Student: How does a binder grip a surface that mixes oily side chains with acidic ones? Covering the first sheds water favourably, but burying the second is costly without a polar partner.

Tutor: That is the problem posed by our target, a putative Se/S carrier protein-like domain-containing protein from Carboxydocella. All structures and outcomes here are a model's predictions, and real binding may differ.

Student: The binder is a nanobody, numbered sequentially along its chain rather than by an antibody scheme.

Target: MIRELIKLKNFCCLVFSSAQQALAAEHIVDTRALPALIIPTPRIITASCGLSLKCRLEDEATVTAVLRAEGIEPEACYICTEGQLPVLKWKGT

Starting nanobody: DVQLVESGGGVVQPGGSLRLSCVASGYTDDINLMGWYRQAPGKEREKVAHIFYFGFTYYADSAKGRFTISRDESKNTVYLQMNSLRPEDTAAYYCRARTLRYFKSYWGQGTLVTVSS

Backbone model:
Amino acid sequence: MIRELIKLKNFCCLVFSSAQQALAAEHIVDTRALPALIIPTPRIITASCGLSLKCRLEDEATVTAVLRAEGIEPEACYICTEGQLPVLKWKGT
Amino acid sequence: DVQLVESGGGVVQPGGSLRLSCVASGYTDDINLMGWYRQAPGKEREKVAHIFYFGFTYYADSAKGRFTISRDESKNTVYLQMNSLRPEDTAAYYCRARTLRYFKSYWGQGTLVTVSS
Repeated sequence: MIRELIKLKNFCCLVFSSAQQALAAEHIVDTRALPALIIPTPRIITASCGLSLKCRLEDEATVTAVLRAEGIEPEACYICTEGQLPVLKWKGT
Repeated sequence: DVQLVESGGGVVQPGGSLRLSCVASGYTDDINLMGWYRQAPGKEREKVAHIFYFGFTYYADSAKGRFTISRDESKNTVYLQMNSLRPEDTAAYYCRARTLRYFKSYWGQGTLVTVSS
């Protein structure tokens, strides 16, 4: 059974250093049909850019690997859970 | 399923303007992105402009400053206002909608834009 990504309450949030970087990442997501969705960055996350990618926990490694292969390094990845503070999963170099 | 119907194409002189419309019908609540692509004869289809469900817009470099994407209050109709048209803008223009549930894309049949002197 496929679950809708927008309704997901426990997810990874990839943040970016600029809107240009976030939109380049979204283009890759779109053309490669990756299981990720561009969203407004959650207010509780301090990030350089107000655009982020949301994906399932199990999909994050694949999404990140494809972005990196295309020359895009996300600023950071957070694990977001409803009702809790985001937990930093990793920070980009 | 989603059906898309484009309109507003035609023949204009260089420097002219056209406004394209795309009406979405069917299961439209699941659309997270609508946008415009174009394909000139002998060329690959290229992205022109997108509008995301939260209102953010994207433009290809060839469209920036000349084209504006917008949508109506219902969010089921998107427009492409094309100003300062050039012969290289001549193409079939296609509307696209992408759904959230399965990341599925739907395409219109296209509307022809011809810019000739």

Where do they meet?

Tutor: The nanobody's CDR2 loop lies against the target's strand residues I38 to P40 and L51, and helical L23 and E26. CDR3 reaches target E4 to I6, D30 and P35 to L37, and CDR1 also touches L37. Each variant is compared with the parent, the best design so far.

Student: What verdict would you give F54->M, in CDR2?

Tutor: Strongly unfavourable; predicted binding falls steeply. Binder F54 rests against target I38, I39, P40 and L51, and with methionine no reliable complex emerges. A flexible chain probably cannot replace the broad, rigid ring.

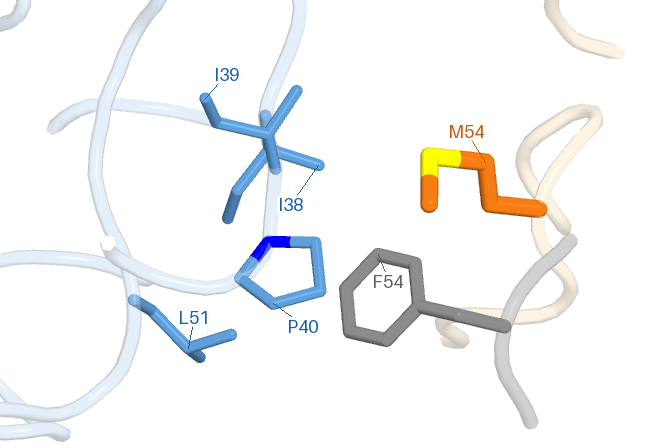
F54->M near target I38, I39, P40 and L51, with the old side chain gray, the new one orange and target residues blue. Dashes in these pictures mark polar contacts in a single prediction; the text follows the consensus of the predictions, so the two can differ.

Student: True or false: F52->T, in the same loop, binds less tightly than the parent.

Tutor: True, as predicted. Binder F52 covers target E26 and I38, while the threonine variant's placement is uncertain. Threonine may be too short to span them.

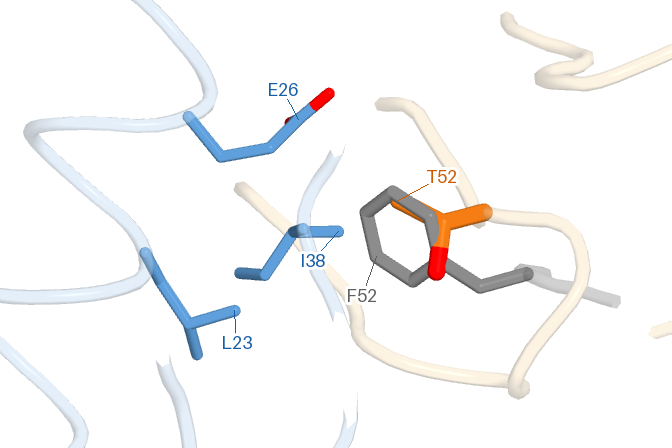
F52->T near target L23, E26 and I38.

Student: Y53->Q/R98->L/F103->I: tighter, looser or the same?

Tutor: Much looser, the model predicts, with no dependable arrangement. In the parent, Y53 touches target I6, R98 forms a salt bridge with target D30, and F103 covers target L5, P35 and A36. Aromatic surface and charge go together, so the blame cannot be divided.

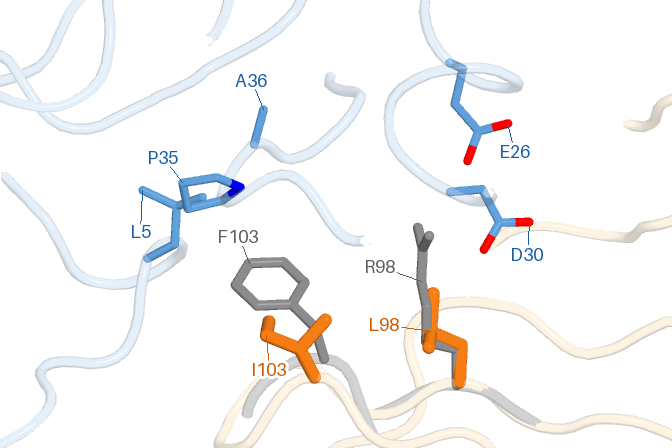
F103->I and R98->L laid onto the parent's pose, near target L5, E26, D30, P35 and A36.

Student: Your verdict on N32->L/F56->L?

Tutor: Very unfavourable for predicted binding. Binder N32 in CDR1 meets target L37, and F56 in CDR2 meets target L23 and L51. Leucine looks reasonable beside such oily neighbours, yet the model cannot settle on a complex, and either edit could be responsible.

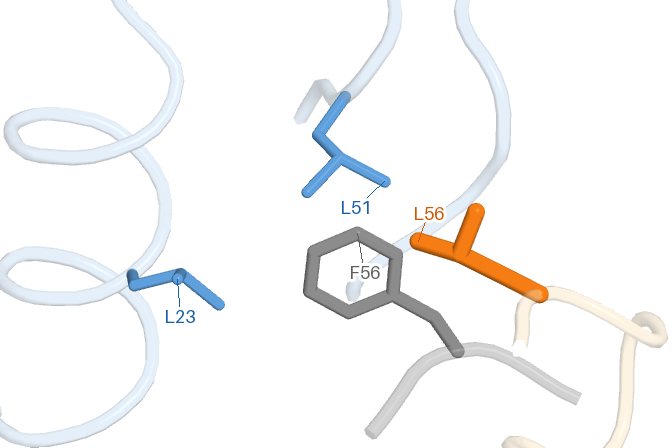
F56->L near target L23 and L51.

Student: True or false: L33->F, in CDR1, weakens binding.

Tutor: False; predicted binding is roughly equal. The leucine grazes target E26, and the ring only brushes target E26 and D30. Binder Y58 gains contact with target L23, but the parent stays.

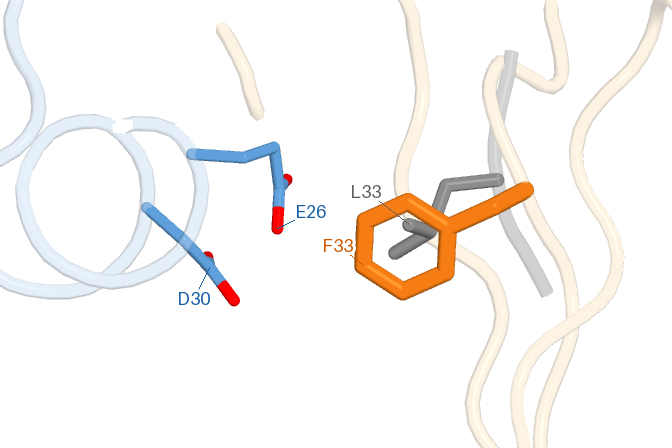
L33->F near target E26 and D30.

Student: Is L100->F, in CDR3, tighter, looser or the same?

Tutor: Tighter, by prediction, and it becomes the parent. Both side chains lie against target I6 and L37, so the ring probably fills that hydrophobic space more fully. Binder F52 also picks up target L23.

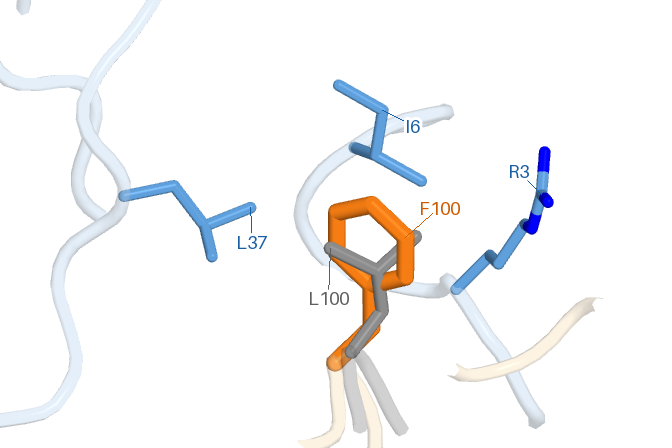
L100->F near target R3, I6 and L37.

Student: How would you judge F52->W/F54->Y/R96->I?

Tutor: Highly unfavourable; expected binding drops, and no trustworthy placement remains. The larger side chains could crowd target I38, which both phenylalanines touch, while isoleucine cannot keep binder R96's salt bridge to target D30. These possibilities are not separated.

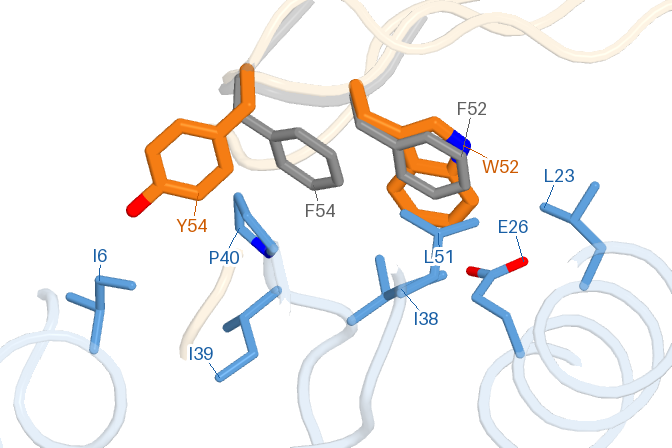
F54->Y and F52->W laid onto the parent's pose, near target I6, L23, E26, I38, I39, P40 and L51.

Student: True or false: F100->L/F103->P/K104->R, all in CDR3, loosens the grip.

Tutor: True, in the prediction. L100 keeps target I6 and gains I2 and a backbone hydrogen bond with R3, but loses L37. Proline gives up F103's hold on target L5 and P35 to L37. R104 newly touches target I2, while binder Y53 leaves target I6 and R101 leaves I2. The new contacts apparently do not repay the losses.

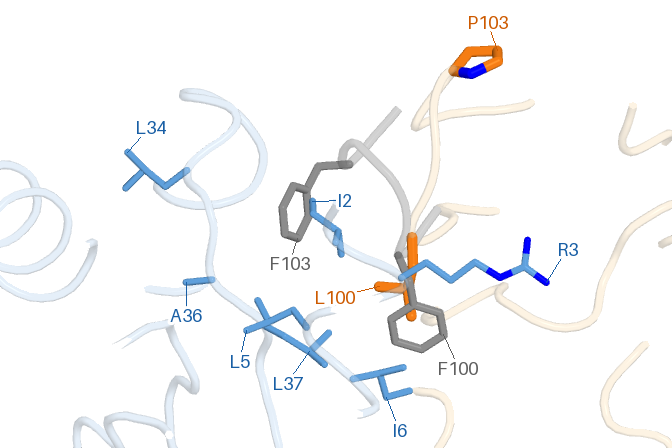
F100->L and F103->P near target I2, R3, L5, I6, L34, A36 and L37.

Student: Tighter, looser or the same for Y53->L?

Tutor: Predicted to be far looser. Binder Y53 leans on target I6, and with leucine the model finds no convincing fit. Being hydrophobic seems insufficient here; the ring's shape or its hydroxyl may matter.

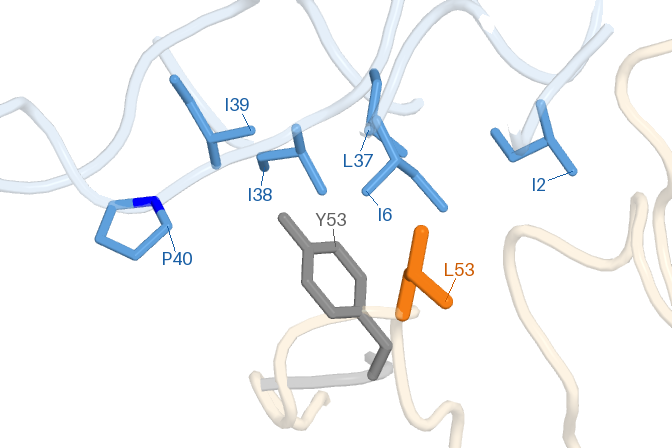
Y53->L near target I2, I6, L37, I38, I39 and P40.

Student: What is the verdict on N32->Y/H50->K?

Tutor: Favourable; predicted binding rises, and this becomes the parent. Y32 keeps asparagine's contact with target L37, adds I38 and hydrogen bonds to the I38 backbone. In CDR2, where histidine made no lasting contact, K50 forms salt bridges with target E26 and D30. Binder Y58 gains target L23 as F52 releases it, and R101 leaves target I2. Both edits suit their surroundings, so neither gets sole credit.

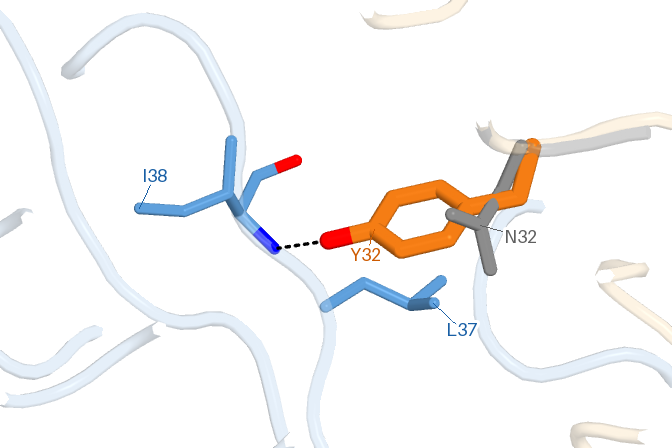
N32->Y near target L37 and I38.

Student: True or false: Y32->L/R101->F binds less tightly than this parent.

Tutor: True, and the predicted loss is large, leaving the binder's position unresolved. Leucine cannot make Y32's hydrogen bond to target I38, and phenylalanine cannot make CDR3 R101's salt bridge to target E4. Either could matter.

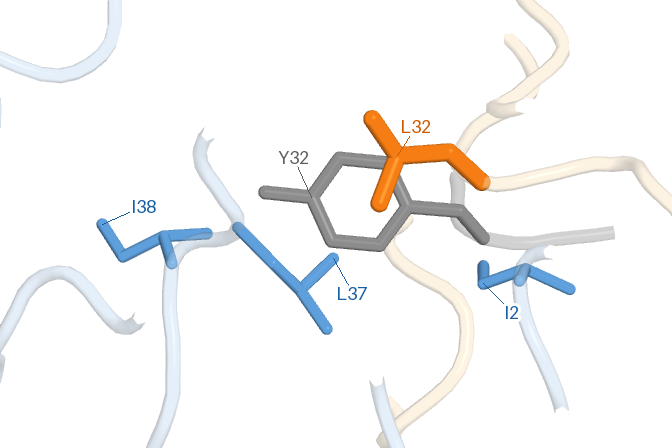
Y32->L near target I2, L37 and I38.

Student: And F100->I: tighter, looser or the same?

Tutor: Much looser, as modelled. Isoleucine retains target I6 and L37 and even adds I2 and L5, so the contacts do not explain it. Touching more residues need not mean fitting better.

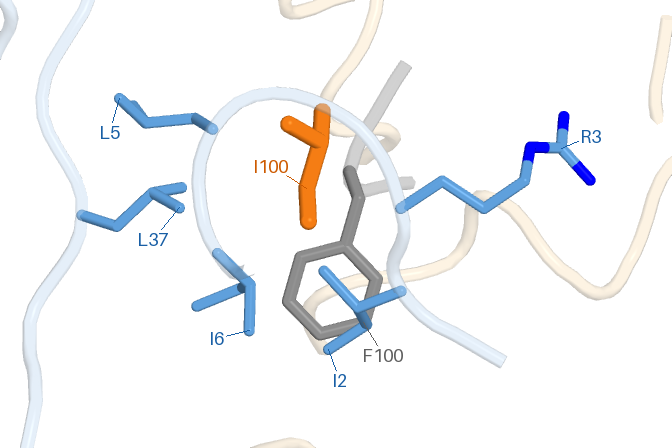
F100->I near target I2, R3, L5, I6 and L37.

Student: Your verdict on F54->L?

Tutor: Unfavourable; computed binding goes down. Leucine holds target I39 and P40 but loses I38 and L51, and binder Y53 slips off target I6. Binder Y32, K47 and F52 make new contacts with target E26, H27 and L23, respectively, without making up the difference. As with methionine, the ring's breadth seems to be missed.

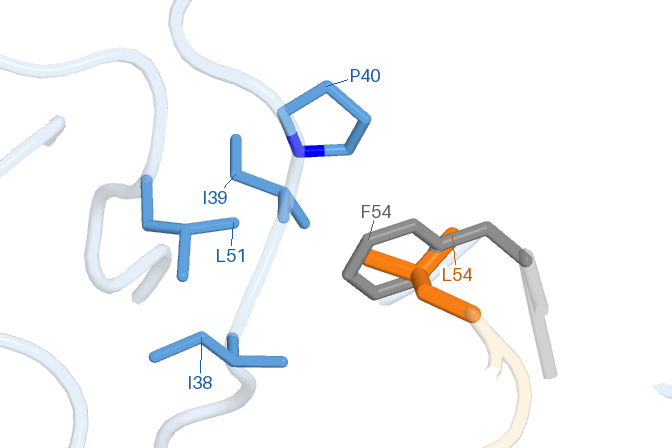
F54->L near target I38, I39, P40 and L51.

Student: True or false: Y32->F/R96->T weakens binding.

Tutor: True, severely so in the prediction, which offers no credible complex. Phenylalanine lacks the hydroxyl available to bond with target I38's backbone, and threonine lacks the charge that pairs with target D30. We cannot tell which loss costs more.

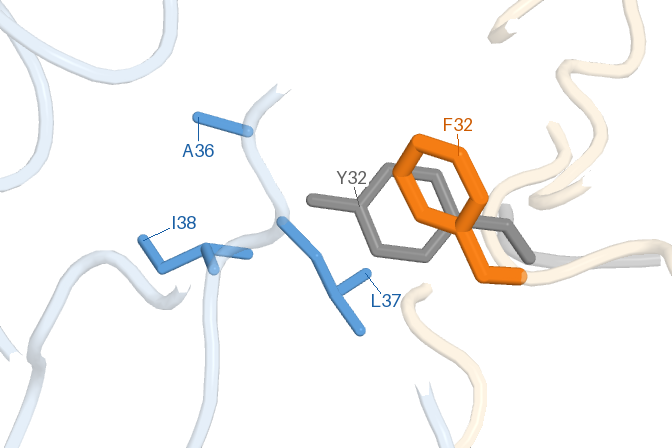
Y32->F near target A36, L37 and I38.

Student: What about L33->F on the present parent: tighter, looser or the same?

Tutor: Tighter, the model says, and it is carried forward. Where leucine skims target E26, the ring now sits against target D30, although binder Y58 loses target L23. This edit was neutral earlier, so the intervening changes at binder positions 32, 50 and 100 may help seat it.

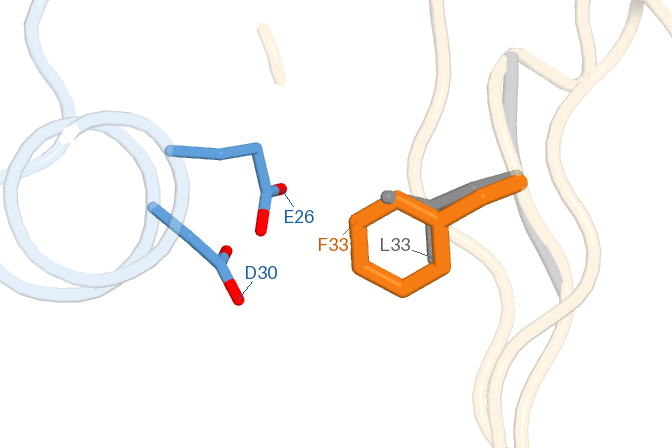
L33->F near target E26 and D30.

Student: What verdict does D30->A/F54->W/F103->I get?

Tutor: Unfavourable; expected binding declines. Alanine removes the binder's own D30, in CDR1, from beside the like-charged target E4, and W54 keeps phenylalanine's partners. However, I103 trades target P35 and L37 for I2 and A33. Binder Y58 regains target L23, but Y32's packing on target I38, R101's on E4 and framework K47's hydrogen bond to H27 all go. Any relief of repulsion seems outweighed.

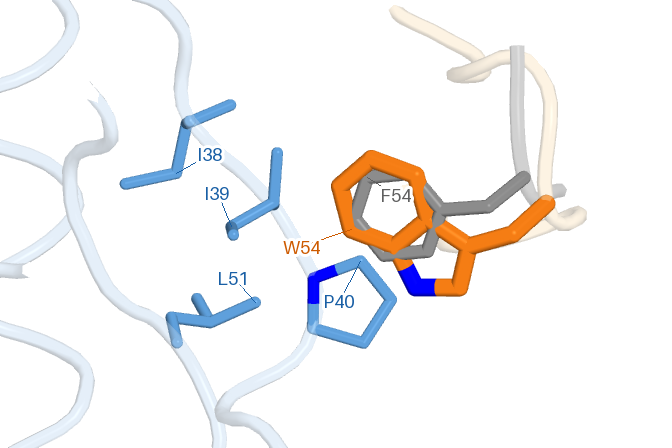
F54->W near target I38, I39, P40 and L51.

Student: True or false: F52->I binds less tightly than the parent.

Tutor: True, by a wide predicted margin. Isoleucine keeps target I38 but not E26. Binder Y58 now touches target L23 and hydrogen bonds to E26, while K47 loses its bond to target H27. Together with threonine, this suggests that a short, branched side chain cannot stand in for the ring.

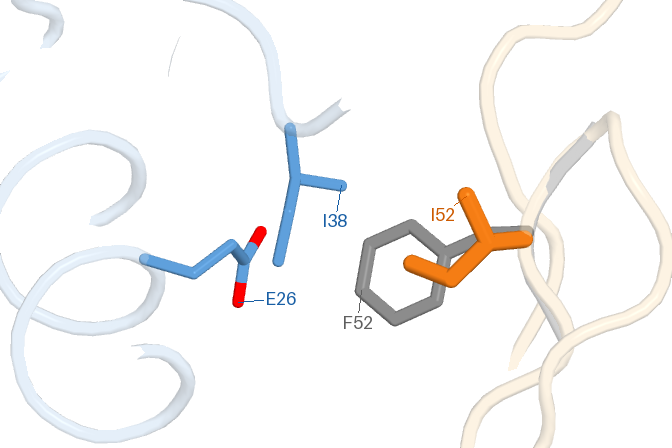
F52->I near target E26 and I38.

Student: Tighter, looser or the same for F56->L/Y58->N/K104->R?

Tutor: Predicted tighter, making it the parent. L56 keeps target L51 but releases L23, and N58 settles against L23, which tyrosine only grazed. Position 104 has no stable target contact either way, and binder K47 loses its bond to target H27. The smaller CDR2 pair may fit together better, though no edit is isolated. F56->L, part of an earlier losing variant, is evidently acceptable in this company.

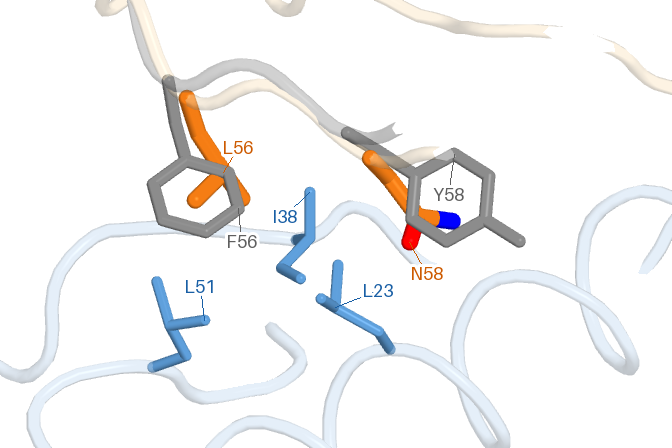
F56->L and Y58->N near target L23, I38 and L51.

Student: How would you judge Y53->T?

Tutor: Strongly unfavourable; predicted binding falls sharply. Threonine loses target I6 and finds no replacement. Packing also disappears between binder Y32 and target I38, binder F54 and target L51, and binder R98 and target D30. Given the leucine result too, Y53 may brace the surrounding interface.

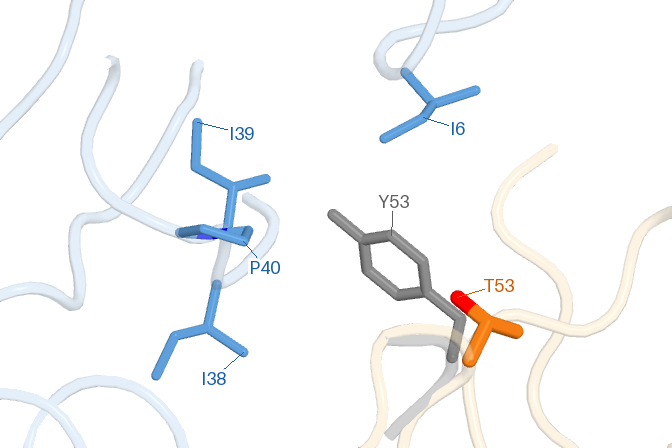
Y53->T near target I6, I38, I39 and P40.

Student: Which design is best overall?

Tutor: The one carrying N32->Y/L33->F/H50->K/F56->L/Y58->N/L100->F/K104->R. It is predicted to bind far better than the starting nanobody, with a confidently modelled interface.

Final nanobody: DVQLVESGGGVVQPGGSLRLSCVASGYTDDIYFMGWYRQAPGKEREKVAKIFYFGLTNYADSAKGRFTISRDESKNTVYLQMNSLRPEDTAAYYCRARTFRYFRSYWGQGTLVTVSS

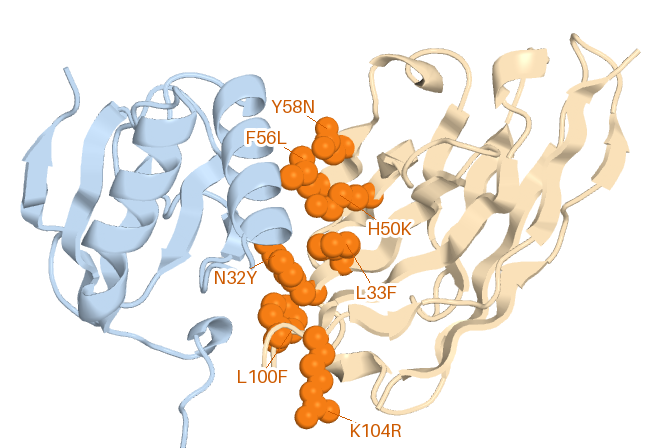
The whole final complex, with the target pale blue, the binder pale orange and side chains that differ from the start as orange spheres.

Student: So what does this target want from a binder?

Tutor: The predictions favor aromatic rings on its hydrophobic surface. Single edits give the clearest support: binder F52 against target E26 and I38, Y53 against I6, F54 across I38 to P40 and L51, and F100 against I6 and L37. Binder F33 helps beside target D30, but only in the later setting.

Combined edits, less conclusively, favor binder Y32 bonding to target I38's backbone, F103 over target P35 and L37, and smaller side chains at binder positions 56 and 58. They also favor positive charge facing the acids, with binder K50 at target E26 and D30, and R96 and R98 at target D30.

They argue against replacing the rings at 52, 53, 54 and 100 with smaller or more flexible side chains, even oily ones. Every variant that removes binder R96, R98 or R101 also fares poorly, though always alongside other edits, so the safer predicted choice is to keep those arginines.